Target, putative ribose-5-phosphate isomerase B from bacteria: MSKTIVIGSDHGGFNLKKVLIEALQDWGYTVEDEGPDCLDSCDYPLFAAKVVDKIKADNEKLGVLICGTGQGMTMTANRMGVRAALCTNEFLARMSREHNDARILCLGERVTGQGVALGILKAFLETDFGGDRHQRRIDLIDTVSK

Starting antibody Fv: VH: EVQLVESGGGLIQPGGSLRLSCVVSGFDIDDYAMSWIRQAPGKGLEWVSVIGIFGQTQYADSVKGRFTISRDSSQNTLYLQMNSLRAEDTAVYYCARNKLLRLAWGQGTLVTVSS VL: DIQMTQSPSPLSASVGDRVTITCQASQDISDYLNWYQQKPGKAPKLLIHDATTLEAGVPSRFSGSGSGTDFTFTISSLQPEDIATYYCQQSKKWPLTFGGGTKVEIK

In silico complex, binder last:
């Protein structure tokens, strides 16, 4: 079970990021905040890359990326080769872990209210990968992409 | 008002067992990581164990395999089951809540392990 | 685990003295460091969090500084009620760990 969560956002996800950090800390997780520290406009791919690099470096870590809709963060992380799931509900969060071994949860601050986002994050963190036939399909994701 | 009240301490012989309890109020025990921290007489503070909200646990090496942290959400109570007690386990045991990486402490319960 | 080394231990000073306690972490903990005061028979009381931020109601004679691995706690003018043992505690990662403590006594 992961003990460290790597989190990042852009300016559009900054406020939700702060709410999630507080909750993660209260839940007993070490949090590595890759930024930003303020609401100033910034480029989401740069912060996505910081999180992805740490997830690649340590397979015991999980990540969280937040922007306005979550779409740009999701696209960037997946193009960099780490399975990222954009989740708008708890079922998607559970399935992304159980079936797809997603390593990064993506959220949109303009899409998902804070209470719902906390529930999505909880579901993501409490759910383990199911293994077995799911592993084979995940391996295919990597081979068909390159 | 946040309160943490430990109980279950006492005098026990080496090799014995005790279960400590910590009843909390002013917050839901399921919302925060909870710890046991101990202090031998005249000595410093030593973290003993933590339980996260999903039941994930960690233990100090000195107690691993002998102590078990748990909680009962319906009674808002944290537990520490202490088995195979040794003289060096003699300490005041504090219950603590972690919020924003800061600890709120109970007043402690004394465990004395002596022949 | 992150080891916390605290000095001096113990410390004697006169009322009105400037008291300095240091704490060193075995690895970079940024500003994730707390300072606690413990009086005999009592639970520790949080004085400073995030290395430099005073808890509400804590007198301004207490201060903290530092980041990374080296941290300092200062009492600018020691008062009789400040007789206590002071602990640093890193809050960067589990398990949380404490310095060995500094017992401050009046000469």
């Amino acid at each position: 079970m992961s003990k460290t969560i790597v989190i990042g956002s852009d300016h559009g996800g900054f406020n939700l990021k702060k709410v999630l950090i507080e909750a993660l800390q209260d839940w007993g997780y070490t949090v590595e905040d890759e930024g930003p520290d303020c609401l100033d406009s910034c480029d989401y791919p740069l912060f996505a890359a910081k999180v992805v690099d740490k997830i690649k470096a340590d397979n015991e870590k999980l990540g969280v990326l937040i922007c306005g809709t979550g779409q740009g963060m999701t696209m960037t992380a997946n193009r960099m080769g780490v399975r990222a799931a954009l989740c708008t509900n708890e079922f998607l969060a559970r399935m992304s872990r159980e079936h797809n071994d997603a390593r990064i949860l993506c959220l949109g601050e303009r899409v998902t209210g804070q209470g719902v986002a906390l529930g999505i994050l909880k579901a993501f963190l409490e759910t383990d990968f199911g293994g077995d036939r799911h592993q084979r399909r995940i391996d295919l994701i990597d081979t068909v992409s390159k | 008002e946040v309160q943490l009240v430990e109980s279950g301490g006492g005098l026990i012989q080496p090799g014995g067992s005790l279960r400590l309890s910590c009843v909390v109020s002013g917050f839901d025990i399921d919302d925060y990581a909870m710890s046991w921290i101990r202090q031998a007489p005249g000595k410093g503070l030593e973290w003993v164990s933590v339980i996260g909200i999903f039941g994930q646990t960690q233990y100090a090496d000195s107690v691993k395999g002998r102590f078990t942290i748990s909680r009962d959400s319906s009674q808002n109570t944290l537990y520490l089951q202490m088995n195979s007690l040794r003289a060096e386990d003699t300490a005041v045991y504090y219950c603590a809540r972690n919020k924003l990486l800061r600890l709120a402490w109970g007043q402690g319960t004394l465990v004395t392990v002596s022949s | 685990d992150i080891q916390m080394t605290q000095s001096p231990s113990p410390l004697s000073a006169s009322v009105g003295d400037r008291v300095t306690i240091t704490c060193q972490a075995s690895q970079d903990i940024s500003d994730y460091l707390n300072w606690y005061q413990q009086k005999p028979g009592k639970a520790p009381k949080l004085l400073i969090h995030d290395a430099t931020t005073l808890e509400a109601g804590v007198p301004s004679r207490f201060s903290g500084s530092g980041s990374g691995t080296d941290f300092t706690f200062t009492i600018s003018s020691l008062q009789p009620e400040d007789i206590a043992t002071y602990y640093c505690q890193q809050s960067k990662k589990w398990p949380l760990t404490f310095g060995g403590g500094t017992k401050v006594e009046i000469k």

The site centred on target Gln25, Asp26 and Trp27 at the end of a helix, and ran on through Gly28, Tyr29 and Thr30. Beside it lay the target's N-terminus and a helix bearing Lys122, Leu125 and Glu126. Below, antibody residues are marked heavy or light, and unmarked residues belong to the target. Numbering is sequential along each chain. All structures and outcomes were computed, and none was measured by experiment.

The first design carried heavy F54D, replacing a CDR-H2 ring that lay against Tyr29, Lys122, Leu125 and Glu126. It was predicted to bind much more weakly than the parent sequence, meaning the best design so far. No reliable pose emerged. Aspartate probably gave up the ring's packing while bringing negative charge near Glu126.

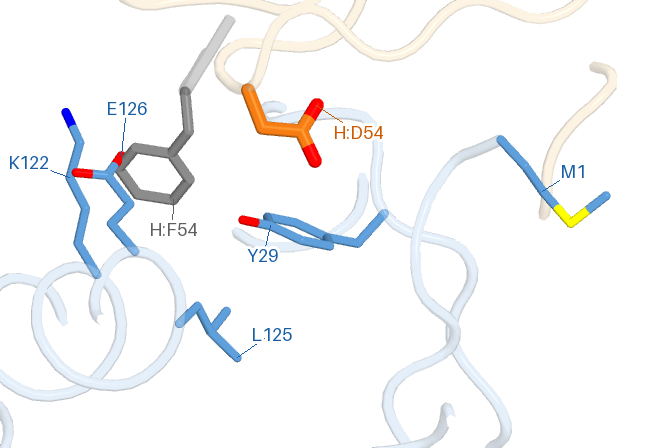
Heavy F54D, with the old side chain gray, the new one orange, and target residues including Tyr29, Lys122, Leu125 and Glu126 blue. These views use one predicted model apiece and draw its polar contacts as dashes; only those that persist from model to model count as bonds in the text.

Heavy Y32Q and L101M changed a tyrosine that grazed Asp26 and a leucine resting on Gln25. Set against the parent sequence, this variant was a weaker binder in the prediction. Its placement was uncertain, and either flexible replacement may have loosened the fit.

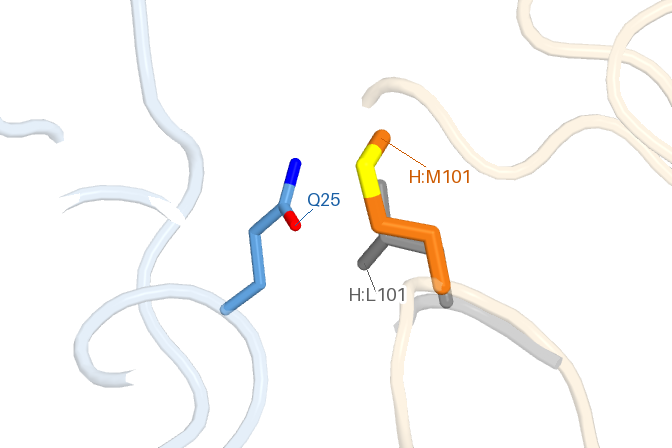
Heavy L101M beside target Gln25, laid onto the earlier design's pose.

Heavy Y32F removed only the hydroxyl from that tyrosine near Asp26. Modelled binding was on par with the parent sequence, and the edit was not kept. Phenylalanine settled against Asp26, suggesting that the hydroxyl contributed little.

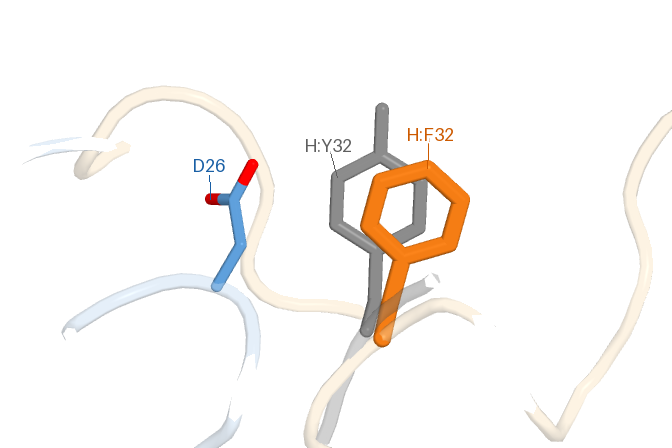
Heavy Y32F beside target Asp26.

Light K92E and W94L altered CDR-L3, where the lysine had no lasting contact and the tryptophan covered Gly28. This design was predicted to bind far more weakly than the parent sequence, and it could not be placed with confidence. Glycine leaves backbone exposed for a flat ring to cover, which leucine may do poorly, although the charge reversal could also have mattered.

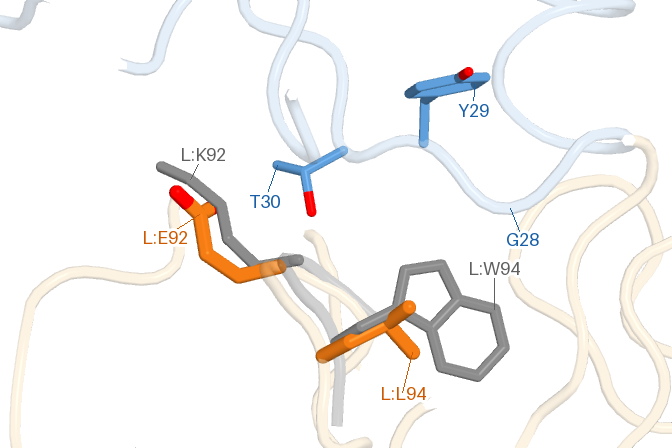
Light W94L and K92E near target Gly28, Tyr29 and Thr30, laid onto the earlier design's pose.

Heavy I53Y came with light K92Y. The isoleucine sat against Trp27 and shared a backbone hydrogen bond with it, while the lysine had no steady partner. The variant was computed to be a much weaker binder than the parent sequence. No dependable pose was found; crowding at Trp27 was plausible, but the edits were not separated.

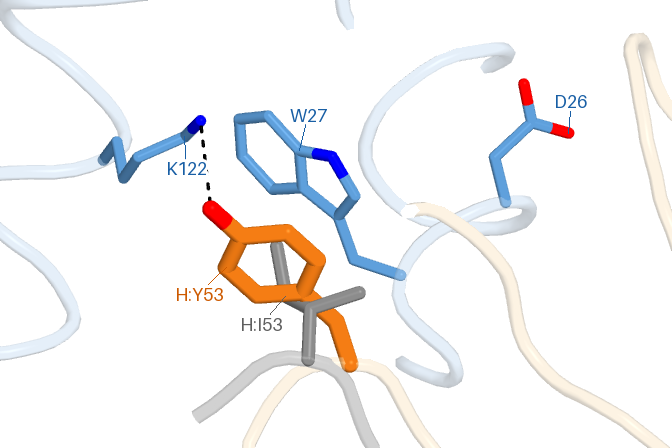
Heavy I53Y near target Asp26, Trp27 and Lys122.

Heavy I53M alone gave the same Trp27 contact a longer, unbranched side chain. Expected binding was far looser than for the parent sequence, with the pose unresolved. The position may need a compact, beta-branched residue to support its backbone pairing.

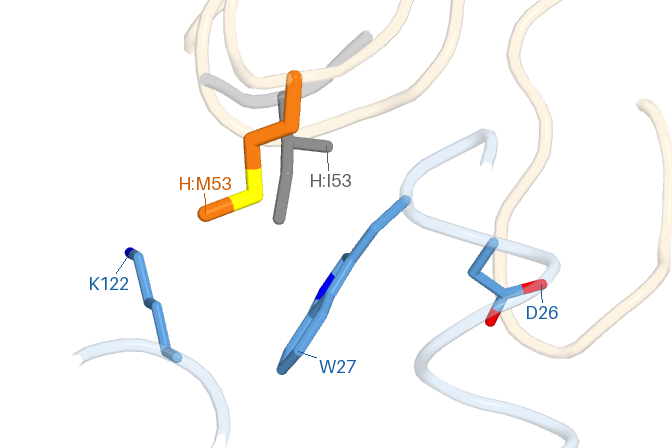
Heavy I53M near target Asp26, Trp27 and Lys122.

Heavy I53V shortened the isoleucine against Trp27 by one carbon. This design was predicted to bind more strongly and became the parent sequence. Valine kept both the packing and the backbone hydrogen bond, and heavy Phe54 now reached Trp27 too. The smaller branched side chain probably let the loop sit closer, consistent with the poor results for methionine and tyrosine.

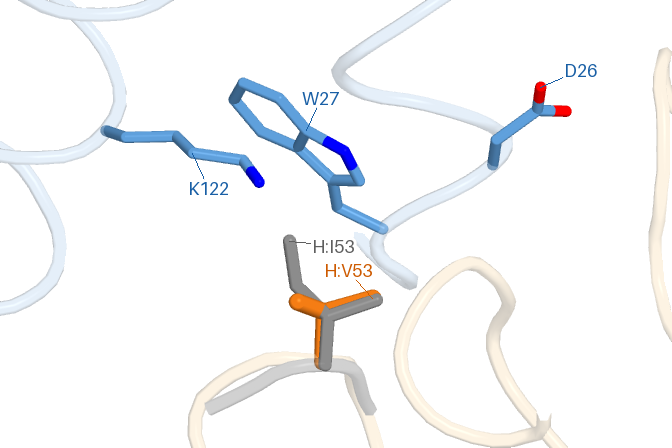
Heavy I53V near target Asp26, Trp27 and Lys122.

Heavy N98E replaced a CDR-H3 asparagine that hydrogen-bonded to the Gln25 backbone. Against the parent sequence, the variant was modelled as a much weaker binder. It had no convincing pose. Glutamate cannot donate a hydrogen bond as the amide can, and nearby Asp26 may have repelled it.

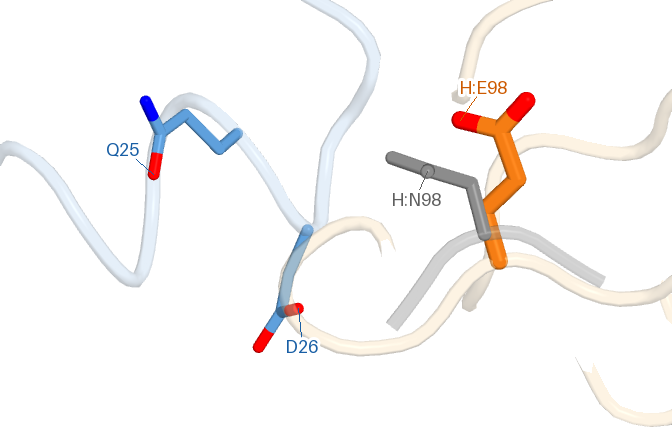
Heavy N98E near target Gln25 and Asp26.

Heavy I29L and D31Y changed CDR-H1, where the isoleucine made no regular contact and the aspartate brushed Asp26 and Trp27. Predicted binding was tighter, and both edits entered the parent sequence. Leucine stayed clear of the target and tyrosine remained marginal, so the contacts did not explain the gain. Removing a negative charge near Asp26 was one possible cause.

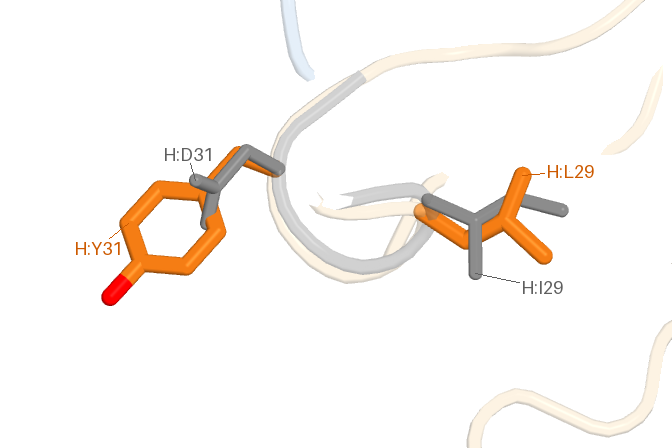
Heavy D31Y and I29L, with no target residue close enough to draw.

Heavy Y31I and Y32R replaced two tyrosines, the first skimming Asp26 and Trp27 and the second by now resting on Asp26. This design was predicted to bind much more weakly than the parent sequence. Isoleucine stayed peripheral, while arginine formed a salt bridge with Asp26. That charge pair may not have repaid the cost of desolvation and a lost ring, though isoleucine could have shared the blame.

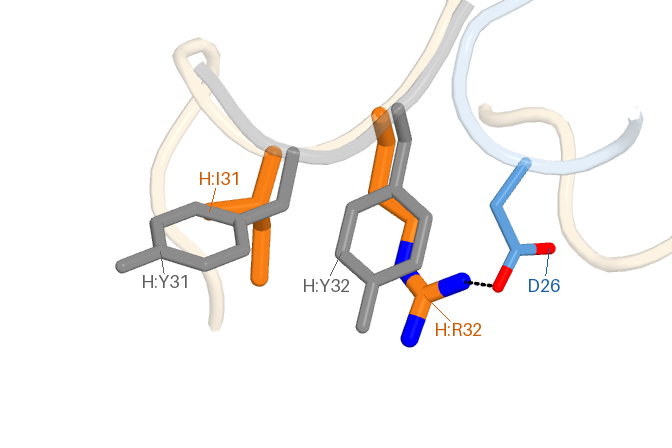
Heavy Y32R and Y31I near target Asp26.

Heavy A33S was paired with light W94Q. The alanine shared a backbone hydrogen bond with Asp26; the tryptophan bonded to the Gly28 backbone and held Thr30 through packing and its own backbone. The variant was a far weaker predicted binder than the parent sequence and had no settled pose. Both designs lacking this tryptophan fared badly, which pointed to its ring, but neither changed it alone.

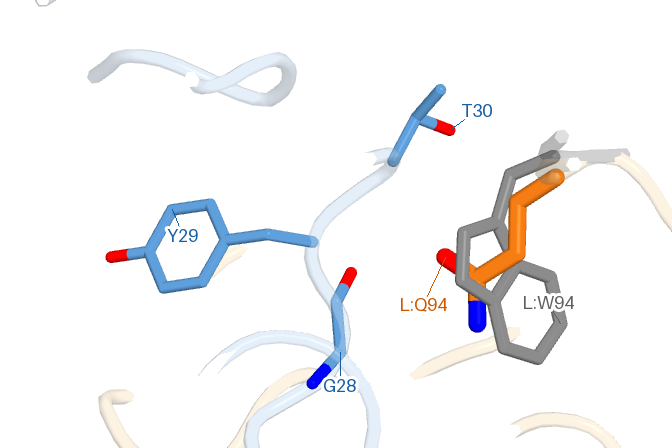
Light W94Q near target Gly28, Tyr29 and Thr30, laid onto the earlier design's pose.

Heavy Q58Y and L101H changed residues lying against Lys3 and Gln25, respectively. Computed binding was much looser than for the parent sequence. Histidine met Glu22 and hydrogen-bonded to Gln25, and light Trp94 gained a bond to the Gln25 backbone. However, tyrosine only grazed Met1, heavy Phe54 lost Trp27, and heavy Gln56 lost Met1. Disturbed CDR-H2 packing apparently outweighed the new polar contacts.

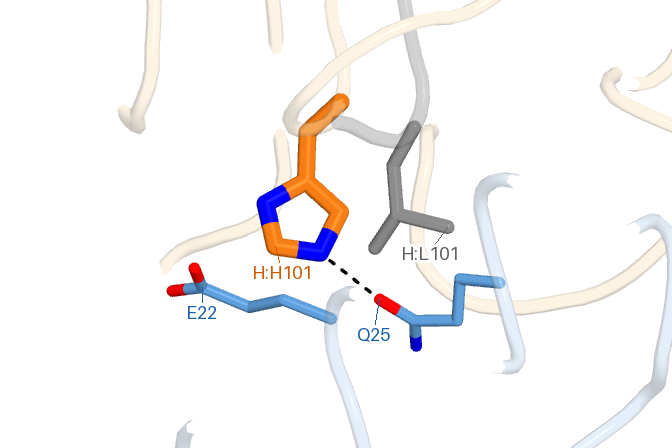
Heavy L101H near target Glu22 and Gln25.

Heavy K99I and L101T replaced a lysine at the edge of Asp26 and the leucine on Gln25. This design was expected to bind far more weakly than the parent sequence. Its position on the target was unclear. Two beta-branched residues may have reshaped CDR-H3, or threonine may have covered Gln25 poorly.

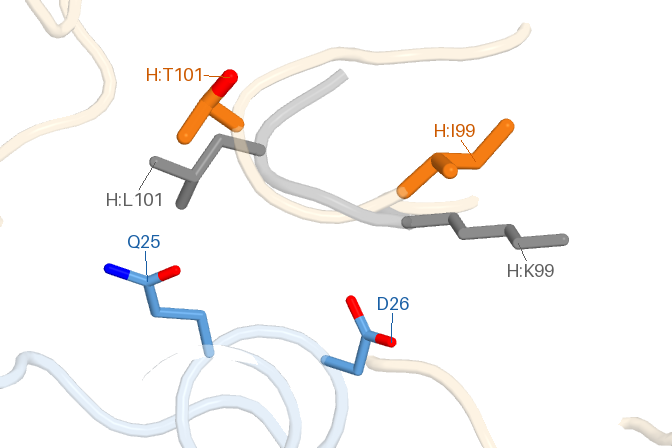
Heavy L101T and K99I near target Gln25 and Asp26, laid onto the earlier design's pose.

Heavy Y31T and light Y32H exchanged two rim tyrosines, the former brushing Asp26 and Trp27 and the latter Gln25. The variant was a stronger binder in the prediction and became the parent sequence. Threonine kept the faint contacts and histidine made no lasting one. The contacts offered no clear reason, although less bulk at the rim may have helped.

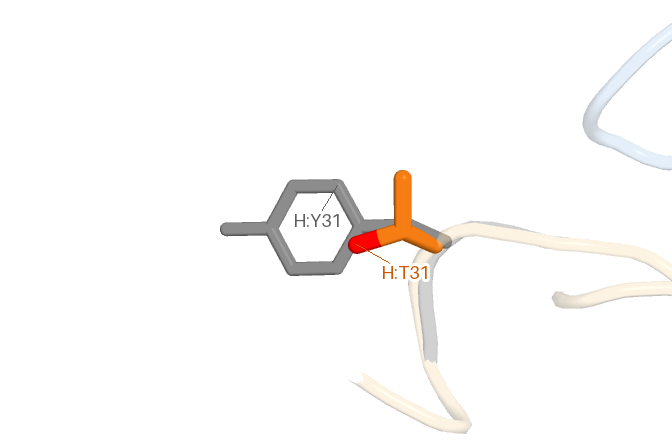
Heavy Y31T, with no target residue close enough to draw.

Heavy K99Y and light S91N changed the lysine grazing Asp26 and a serine with no steady target contact. Modelled binding was tighter than for the parent sequence, and both edits were kept. Tyrosine stayed marginal, while asparagine hydrogen-bonded to Gln25. Heavy Ala33 traded its backbone bond with Asp26 for packing against Trp27, and heavy Gln56 gained Lys3 and Tyr29. Heavy Tyr32 lost its packing with Asp26, as did heavy Phe54 with Trp27. The gain could have come from the new bond or from this wider resettling.

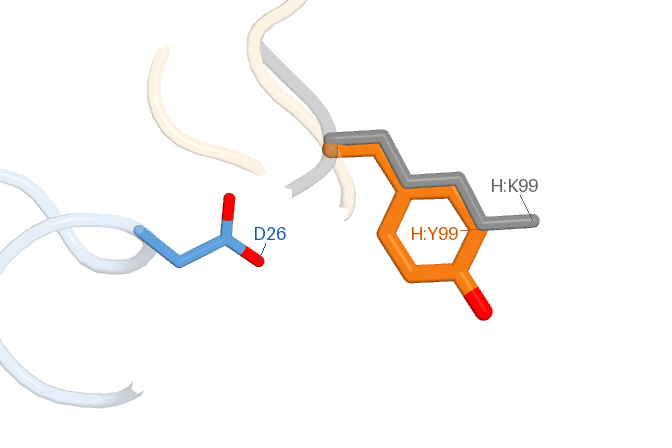
Heavy K99Y near target Asp26, with the old binder laid onto the new pose.

Heavy Q56F and Q58T replaced two glutamines. The first lay against Met1, Lys3 and Tyr29 and hydrogen-bonded to the Trp27 backbone; the second bonded to Thr30 and the Gly28 backbone. This design was predicted to bind much more weakly than the parent sequence. Phenylalanine kept the packing and added Gly28, but threonine scarcely reached Lys3. Both glutamines' hydrogen bonds vanished, along with that from light Asn91 to Gln25, suggesting that extra packing could not replace polar partners here.

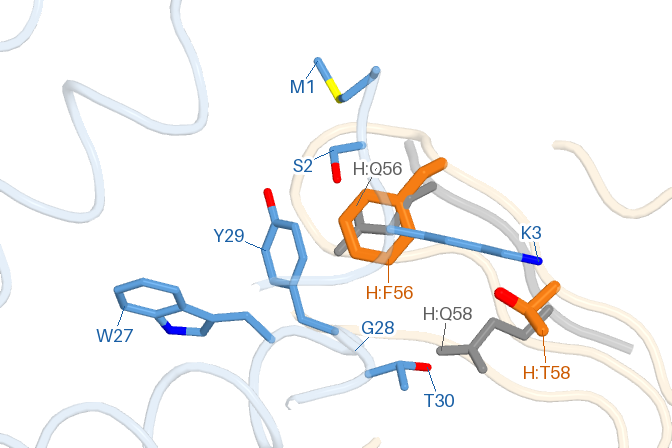
Heavy Q56F and Q58T near target Met1, Lys3, Trp27, Gly28, Tyr29 and Thr30.

The best design carried heavy I29L, D31T, I53V and K99Y with light Y32H and S91N, and was predicted to bind far more strongly than the start.

Its sequence: VH: EVQLVESGGGLIQPGGSLRLSCVVSGFDLDTYAMSWIRQAPGKGLEWVSVIGVFGQTQYADSVKGRFTISRDSSQNTLYLQMNSLRAEDTAVYYCARNYLLRLAWGQGTLVTVSS VL: DIQMTQSPSPLSASVGDRVTITCQASQDISDHLNWYQQKPGKAPKLLIHDATTLEAGVPSRFSGSGSGTDFTFTISSLQPEDIATYYCQQNKKWPLTFGGGTKVEIK

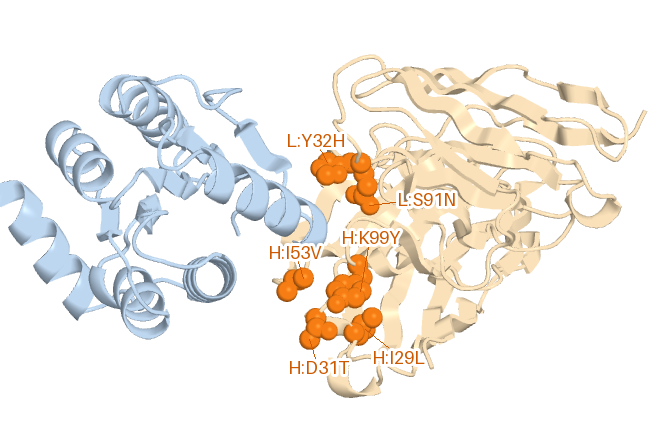
The final complex, with the target pale blue, the binder pale orange and side chains that differ from the start as orange spheres.

Overall, the predictions favored a binder that gripped the target from Gln25 to Thr30, often by its backbone. In CDR-H2, this meant compact heavy Val53 against Trp27, aromatic heavy Phe54 across Tyr29 and the neighbouring helix, and hydrogen-bonding amides at heavy Gln56 and Gln58. Around Gln25 and Asp26, they favored the neutral amide of heavy Asn98. Paired edits also supported aliphatic heavy Leu101, amide-bearing light Asn91 and the broad ring of light Trp94 over Gly28. Light His32 hydrogen-bonded to Glu22 in the final model.

The predictions disfavored acidic residues at heavy 54 and 98, longer side chains at heavy 53 and, less certainly, losing the ring at heavy 32. Peripheral positions such as heavy 31 and 99 left room for change, but a new salt bridge or extra packing did not rescue designs that gave up established contacts.